# Exploring a minibinder's interface with a DUF7689 protein

The target is a DUF7689 domain-containing protein from Pasteurellaceae.

Target sequence: MNECKNIPTYSKPLDKGESILYKSFFPNLNLATTKETSIATQCYNCVAWTLGVTDDWLWPLYHPYLTDKDTTLADFDRFYQEAGFTRVSNINEAHIIAWGNTLPNGKLYMTHACIAYPQSKQWESKLGAYIRIAHDLDGLKGESYGQPVAYYKKSAGEAVQQNRLKLQRQQPTITHSDLIKLSKALSLLSKNVIHDFDTLYENWIQFWQDSADKNSLLSSNPISRKQSTTYKELIQFGQKNNILPLLILRLYVGDYWALLAYDELQSTESLKVFHGTECHVLEGQHGRARRTVKKYIDSLT

Starting minibinder: MRFSEAVELVEKLKKEFAKNGVKVDDKLFKKYIKQLKKFKDGLSITLVFALGLIFINKMAENGASEEDIEKAYELMEKVLK

Co-folded model of the target and the binder:
């Protein structure tokens, strides 16, 4: 099902049942003036929303990142430049504001991006997998996202959506001949491996849907989802059992979260796809997933 | 999903095979359902699909034609998406 179609836009007060939680994560947020502008959903993240995208997670994934504190300002500068934006020094020119925090050693890492409407003094953020809000700029300052650190202005050129559609049409097709190869690889796995993989994988996904603390769900950095015992258990199982064909099948059906485990367990670097020369940033996680599936299947004998 | 829901998907697939002239031994469909039953009501759609792909590979091992195998993959995607 494509639940990522028909994402609503509206303006309504924050849910009173969630207000205490939002204040704990964003202590400077003005709960009386902040409005919910769309529903909570896993379909897109903060960076995707700055580009008007509601059906993918966008993040500057140029290489294997170890932690959710390893995305740099240079990564965001490159990402937005490749997406059709230019870094500017004047916040009043900004269409996008990027946020960052610092580690105790002073290292800056990127956390968030929002849309800026400076003429109306409004800002809008998709809060990771959670709701979309219209807020004051200072309202999101604090430990969760840090503070504004970069401003981007839309460059002249092709509209993001038109460029994105063009790039999606250039993505490889996974044929039925390809699926025959994957089917053979799956047939070599024991039913116990298939069963145990599915249990461990679903435990990981359900943890992030049901049990994760809300602060972790507010992160738009997909690497943050490696920070659970359920993920570590999946990886430990995958180090002892060949689960790569099962991860590829999940990527094939659109579950790009499987990229985290695949990229960690796949030892052949040429079978991984990151942004850069092989996958444009506007292709998103869906594009990385599609290209990863094709590369993996092409490598099968 | 529930086991009963997974069985409904397999029965839909069986009907699509019949409509499209794809020949398959009923024993293979029974094995497919038997495998799903071992997972009870904790079935993900991806697990159903994985076992479905394995089912089609067993059709090929049992001598199904290349034309039937190609059609089986088409119908599998249509039914299980």
């Amino acid at each position: 099902m494509n639940e990522c179609k028909n994402i609503p836009t509206y303006s309504k007060p924050l849910d009173k049942g969630e207000s205490i939680l939002y204040k704990s994560f964003f202590p400077n947020l003005n709960l009386a003036t902040t409005k919910e502008t769309s529903i909570a959903t896993q379909c897109y993240n903060c960076v995707a929303w700055t580009l008007g995208v509601t059906d993918d997670w966008l993040w500057p994934l140029y290489h294997p990142y170890l932690t959710d504190k390893d995305t740099t300002l240079a990564d965001f500068d490159r990402f937005y430049q490749e997406a059709g934006f230019t870094r500017v020094s004047n916040i009043n020119e900004a269409h996008i504001i990027a946020w960052g925090n610092t580690l105790p050693n002073g290292k800056l890492y990127m956390t968030h991006a929002c849309i800026a409407y400076p003429q109306s003094k409004q800002w809008e953020s998709k809060l990771g997998a959670y709701i979309r809000i219209a807020h004051d700029l200072d309202g999101l300052k604090g430990e969760s996202y840090g503070q504004p650190v970069a401003y981007y202005k839309k460059s002249a050129g092709e509209a993001v959506q038109q460029n994105r559609l063009k790039l999606q049409r250039q993505q490889p097709t996974i044929t039925h001949s390809d699926l025959i190869k994957l089917s053979k690889a799956l047939s070599l796995l024991s039913k116990n491996v298939i069963h145990d993989f599915d249990t461990l994988y679903e435990n990981w996904i359900q943890f992030w849907q049901d049990s994760a603390d809300k602060n972790s769900l507010l992160s738009s950095n997909p690497i943050s989802r490696k920070q659970s015992t359920t993920y570590k258990e999946l990886i430990q199982f995958g180090q002892k059992n060949n689960i790569l064909p099962l991860l590829i099948l999940r990527l094939y059906v659109g579950d790009y979260w499987a990229l985290l485990a695949y990229d960690e367990l796949q030892s052949t670097e040429s079978l991984k796809v990151f942004h850069g020369t092989e996958c444009h940033v506007l292709e998103g996680q869906h594009g990385r997933a599609r290209r990863t599936v094709k590369k993996y299947i092409d490598s099968l004998t | 999903m529930r086991f009963s829901e997974a069985v409904e998907l397999v029965e839909k697939l069986k009907k699509e095979f019949a409509k499209n002239g794809v020949k398959v031994d009923d024993k293979l469909f029974k094995k497919y359902i038997k495998q799903l039953k071992k997972f009870k009501d904790g079935l993900s759609i991806t697990l159903v699909f994985a076992l479905g792909l394995i089912f089609i590979n067993k059709m090929a091992e049992n001598g199904a034609s290349e034309e039937d195998i190609e059609k089986a993959y088409e119908l599998m995607e249509k039914v299980l998406k």

All structures and binding effects described here were predicted by computer, not measured in a lab.

## Helix 3 and its neighbors

The first trial changed A to V at position 50, where the binder's alanine only grazed target L186, L246 and L249. Predicted affinity was far lower than for the baseline, at this point the starting design. No reliable pose emerged, perhaps because branched valine needs more room than this spot offers.

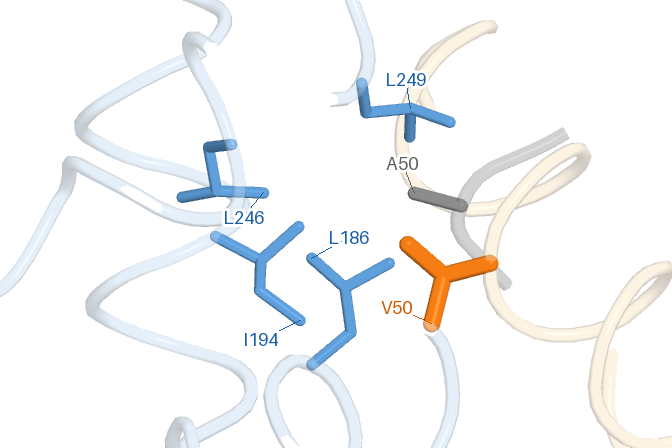
A to V at position 50 near target L186, L246 and L249, with the old side chain gray, the new one orange and target residues blue. Only one of the repeated predictions is pictured each time, with dashes for its possible hydrogen bonds; the text goes by what most predictions agree on, which may be fewer bonds.

Next came I to N at position 54, replacing a side chain that rested on target L186. Modelled recognition of the target was much poorer, and the binder could not be placed with confidence. A polar amide is probably a weak substitute for hydrocarbon against leucine.

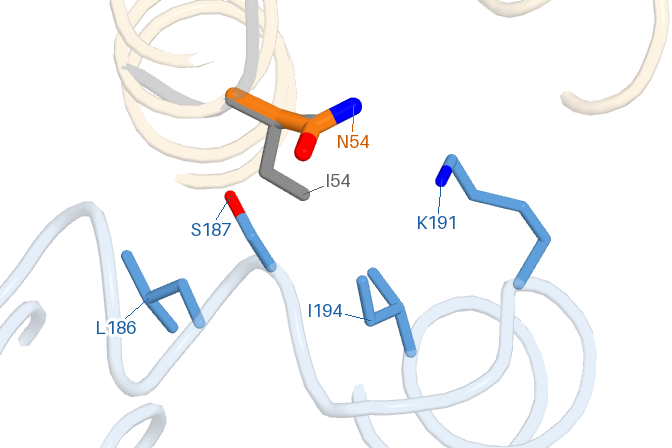
I to N at position 54, with target L186, S187 and K191.

Trial 3 combined F to L at position 39, L to N at position 51 and E to L at position 77. The original residues packed on target H195, packed on K191 and hydrogen-bonded to Y252, respectively. This variant was predicted to be a far worse binder, with no dependable pose. Lost packing or the lost hydrogen bond could be responsible.

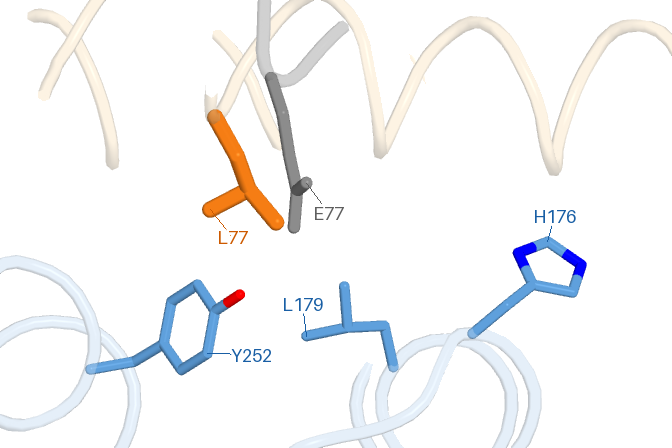
E to L at position 77, with target H176, L179 and Y252.

Trial 4 changed L to N at position 53, which lay against target S183, L186 and L249. Predicted affinity came out about even, and the baseline stayed. However, the binder adopted a different pose, with N53 against target D198, so the tie does not show that asparagine suits the leucine's site.

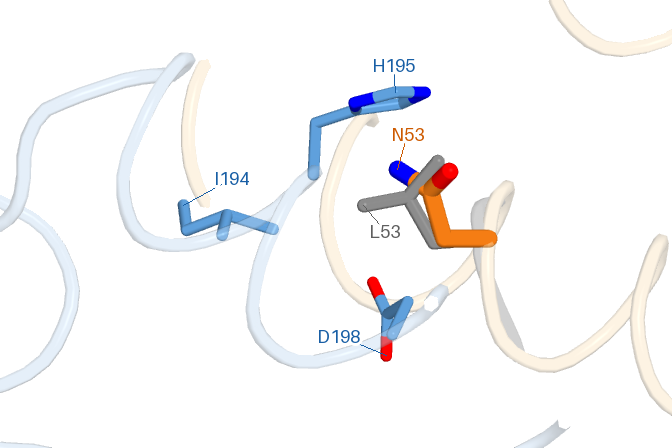
L to N at position 53, with target I194, H195 and D198.

F to M at position 49 removed a ring that covered target L249, Y252 and V253. The interface was predicted to bind much worse, and its geometry became uncertain. Methionine is also hydrophobic, so the ring's broad, rigid shape probably matters.

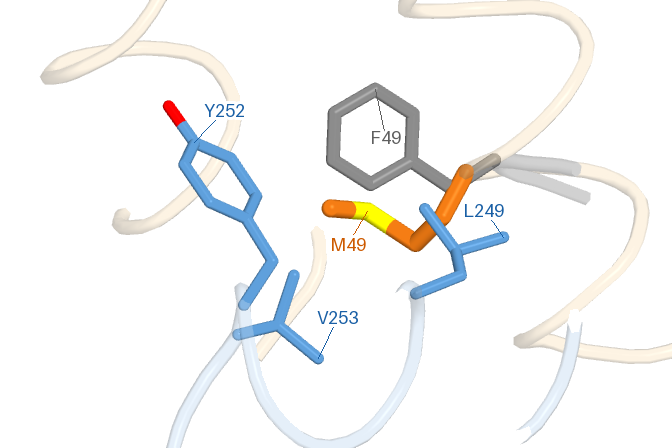
F to M at position 49, with target L249, Y252 and V253.

Trial 6 made three mutations: F to T at position 39, L to V at position 53 and I to S at position 54. The old side chains had packed on target H195 and the patch around L186. Computed affinity fell far below the baseline's, leaving no trustworthy pose. Every replacement was smaller, suggesting a loss of packing that cannot be assigned to any one site.

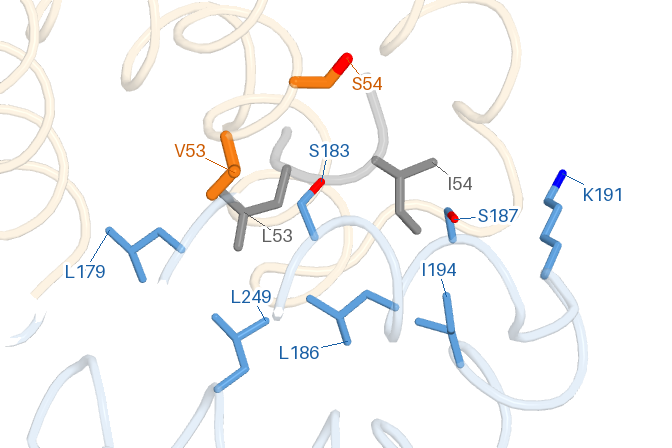
L to V at position 53 and I to S at position 54, with target S183, L186 and L249.

## Helix 4, the loop and helix 3

E to K at position 74 reversed the charge of a residue touching target H176. Predicted recognition was much poorer, with no convincing placement of the binder. An acid may suit the histidine better, although this modest contact hardly explains so large an effect.

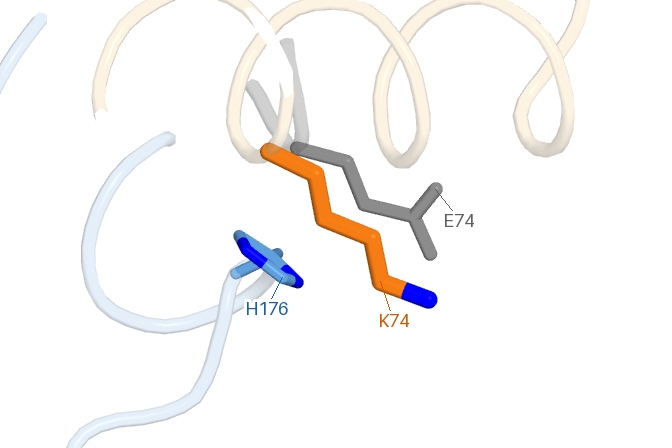
E to K at position 74, with target H176.

Trial 8 joined S to D at position 44, L to M at position 47 and Y to E at position 73. Binder S44 had hydrogen-bonded to target D198 and touched E202, L47 had packed on D198, and Y73 had spanned H176, L179, I180 and S183. The models rated this a far worse binder and gave no firm pose. Adding an acid beside target acids and removing the tyrosine ring are both plausible causes.

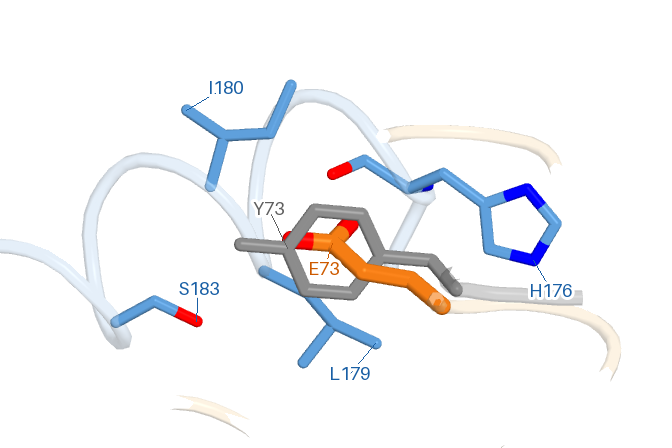
Y to E at position 73, with target H176, L179, I180 and S183.

Trial 9 tried S to F at position 44, L to K at position 53 and I to S at position 54, replacing the binder's hydrogen-bonding serine at target D198 and its hydrophobic pair on L186. The result was a large loss of predicted affinity, with the pose unresolved. Bulk in the loop or polarity against the leucine might each account for it.

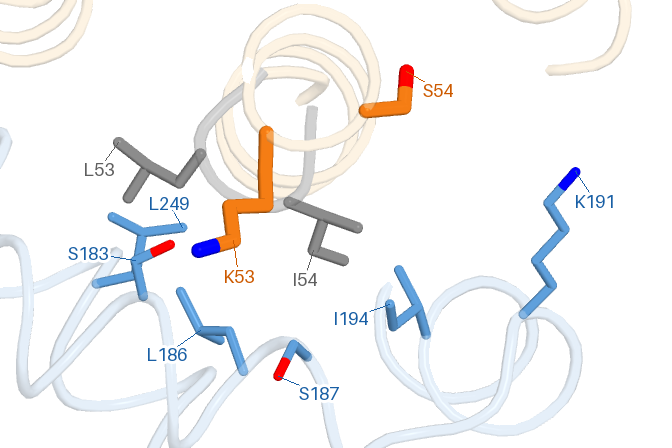
L to K at position 53 and I to S at position 54, with target S183, L186 and L249.

Trial 10 changed I to V at position 69, E to Y at position 70 and E to K at position 77. These had packed on target I180, hydrogen-bonded to H176 and hydrogen-bonded to Y252, respectively. In the models, the interface bound far worse and lacked a credible arrangement. Losing the two acids may have hurt, but neither mutation was tested alone.

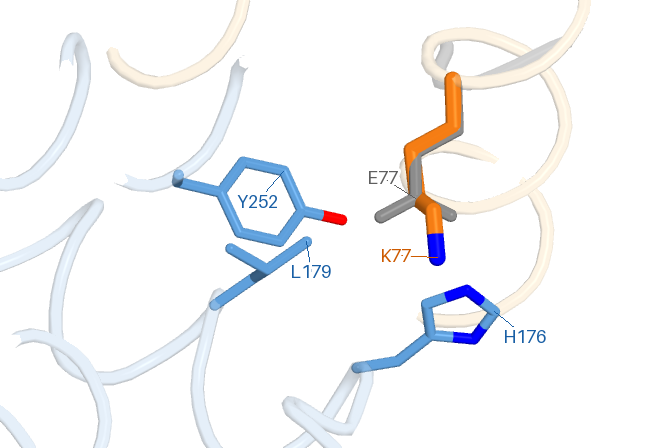
E to K at position 77, with target H176, L179 and Y252.

I to Q at position 54 put a longer amide in place of the isoleucine on target L186. Predicted affinity was again far lower, without a reliable pose. Together with the asparagine result, this suggests a preference for a hydrophobic side chain.

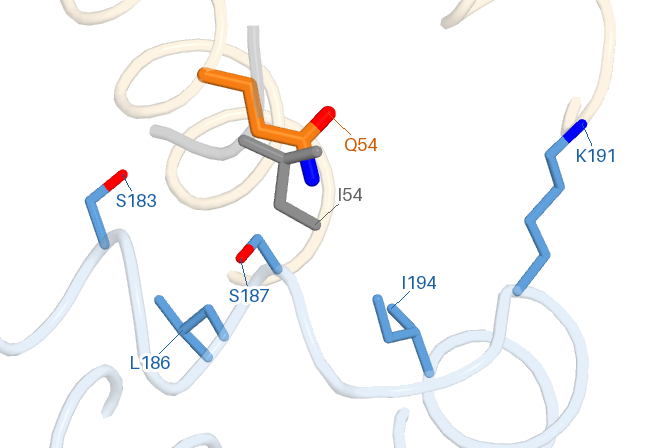
I to Q at position 54, with target L186, S187 and K191.

## Helix 2 and the central contacts

Trial 12 changed Q to D at position 35, where glutamine leaned on target K191. Predicted recognition improved greatly, and this variant became the baseline. D35 formed a salt bridge with the lysine, the likely source of the gain. The binder's S44 backbone also gained a hydrogen bond to target D198, and I54 reached target S187, although binder K31 now sat near the similarly charged K191.

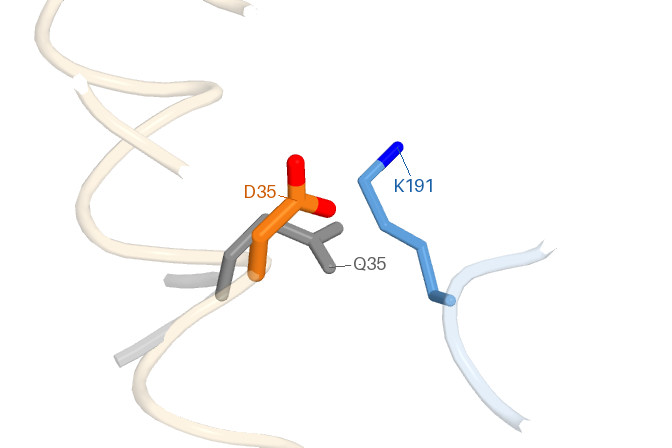
Q to D at position 35, with target K191.

Trial 13 added T to V at position 46, F to M at position 55 and E to D at position 77. Binder T46 had packed on target L249 and R250, F55 had no steady contact, and E77 had hydrogen-bonded to Y252. The variant was predicted to be a better binder, and all three mutations joined the baseline. V46 kept the same partners, M55 made no steady contact either, and D77 both hydrogen-bonded to and packed on target Y252. A more hydrophobic residue beside L249 or a snugger acid may have helped, but the credit cannot be divided.

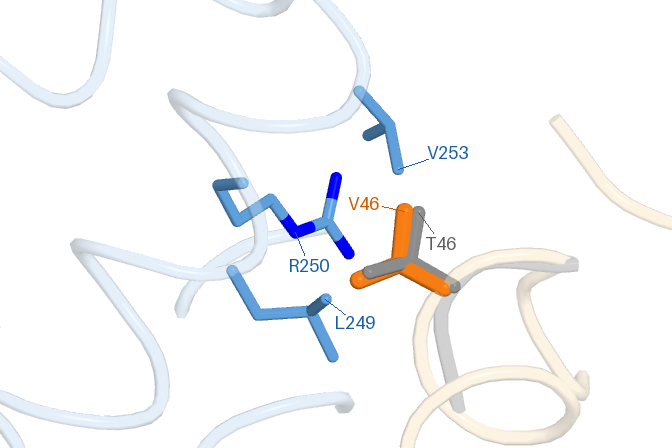
T to V at position 46, with target L249, R250 and V253.

F to K at position 49 again replaced the ring over target L249, Y252 and V253. This brought a loss in predicted affinity. K49 still touched L249 and V253 but missed Y252, and binder K81 lost its packing on target Y252 and V253. As with methionine, a flexible chain seems to cover this patch less well.

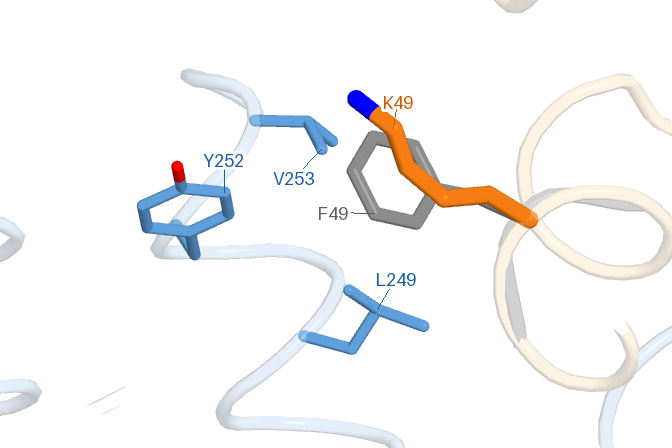
F to K at position 49, with target L249, Y252 and V253.

Trial 15 combined K to D at position 31, L to A at position 47 and I to Q at position 54. Binder K31 had been near target K191, L47 had packed on H195 and D198, and I54 on L186, S187 and K191. The modelled interface bound worse than the baseline. D31 made no steady contact, A47 lost H195, and Q54 traded packing on L186 for hydrogen bonds to the target backbone at L186 and L189. Lost packing may have outweighed those bonds and any relief of charge repulsion.

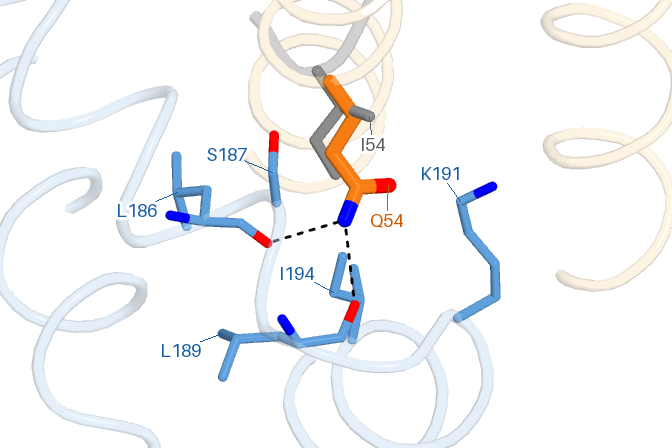
I to Q at position 54, with target L186, S187, L189 and K191.

K to M at position 38 altered a binder residue with no lasting target contact. Expected affinity was similar, so the baseline was kept. Methionine found no partner either, which probably explains the tie.

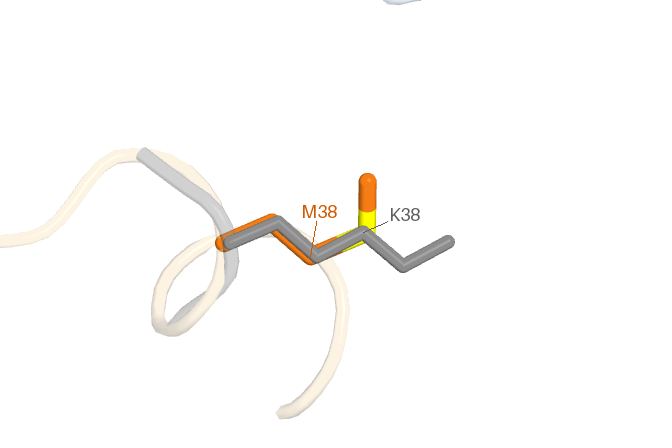
K to M at position 38, with no target residue close enough to draw.

Trial 17 made L to V at position 53, N to D at position 57 and I to N at position 69. Binder L53 had packed on target S183, L186 and L249, N57 had touched S183 and K184 and hydrogen-bonded to S187, and I69 had rested on I180. Predicted recognition was far poorer. D57 formed a salt bridge with K184 but lost the bond to S187, V53 no longer reached L249, and N69 only brushed I180. The new charge pair apparently could not offset these losses.

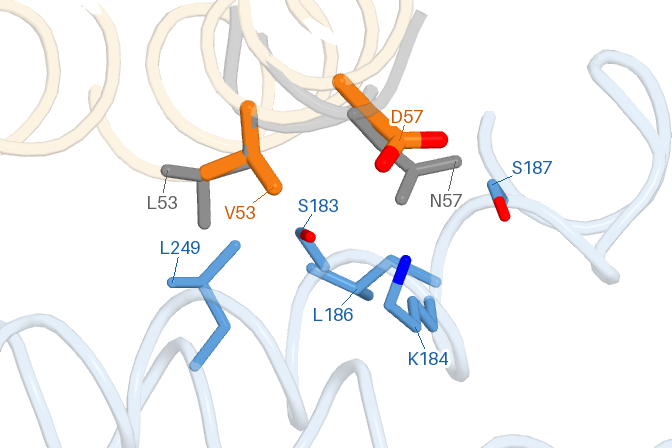
N to D at position 57 and L to V at position 53, with target S183, K184, L186, S187 and L249.

## The whole interface

The best design came from trial 13 and carried D35, V46, M55 and D77. It had a confidently modelled interface and was predicted to bind far better than the starting design.

Final sequence: MRFSEAVELVEKLKKEFAKNGVKVDDKLFKKYIKDLKKFKDGLSIVLVFALGLIMINKMAENGASEEDIEKAYELMDKVLK

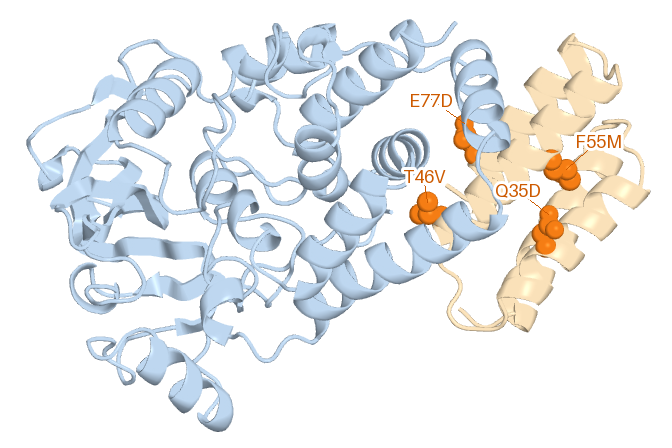
The final complex, with the target pale blue, the binder pale orange and side chains changed from the start as orange spheres.

The predictions favor an acid at binder position 35, paired with target K191, and a hydrophobic face on helix 3: aromatic F49 over target L249, Y252 and V253, small A50, and I54 on target L186. They also support keeping E74 beside target H176.

With evidence only from combined mutations or a changed pose, they lean toward binder V46 and L53 against target L249, F39 and L47 on H195, S44 at D198, N57 at S187, I69 and Y73 around I180, and D77 at Y252.

The changes they disfavor are extra bulk at binder position 50, flexible chains at 49, polar residues at 54 and lysine at 74. A new salt bridge looks most promising when the surrounding packing stays intact.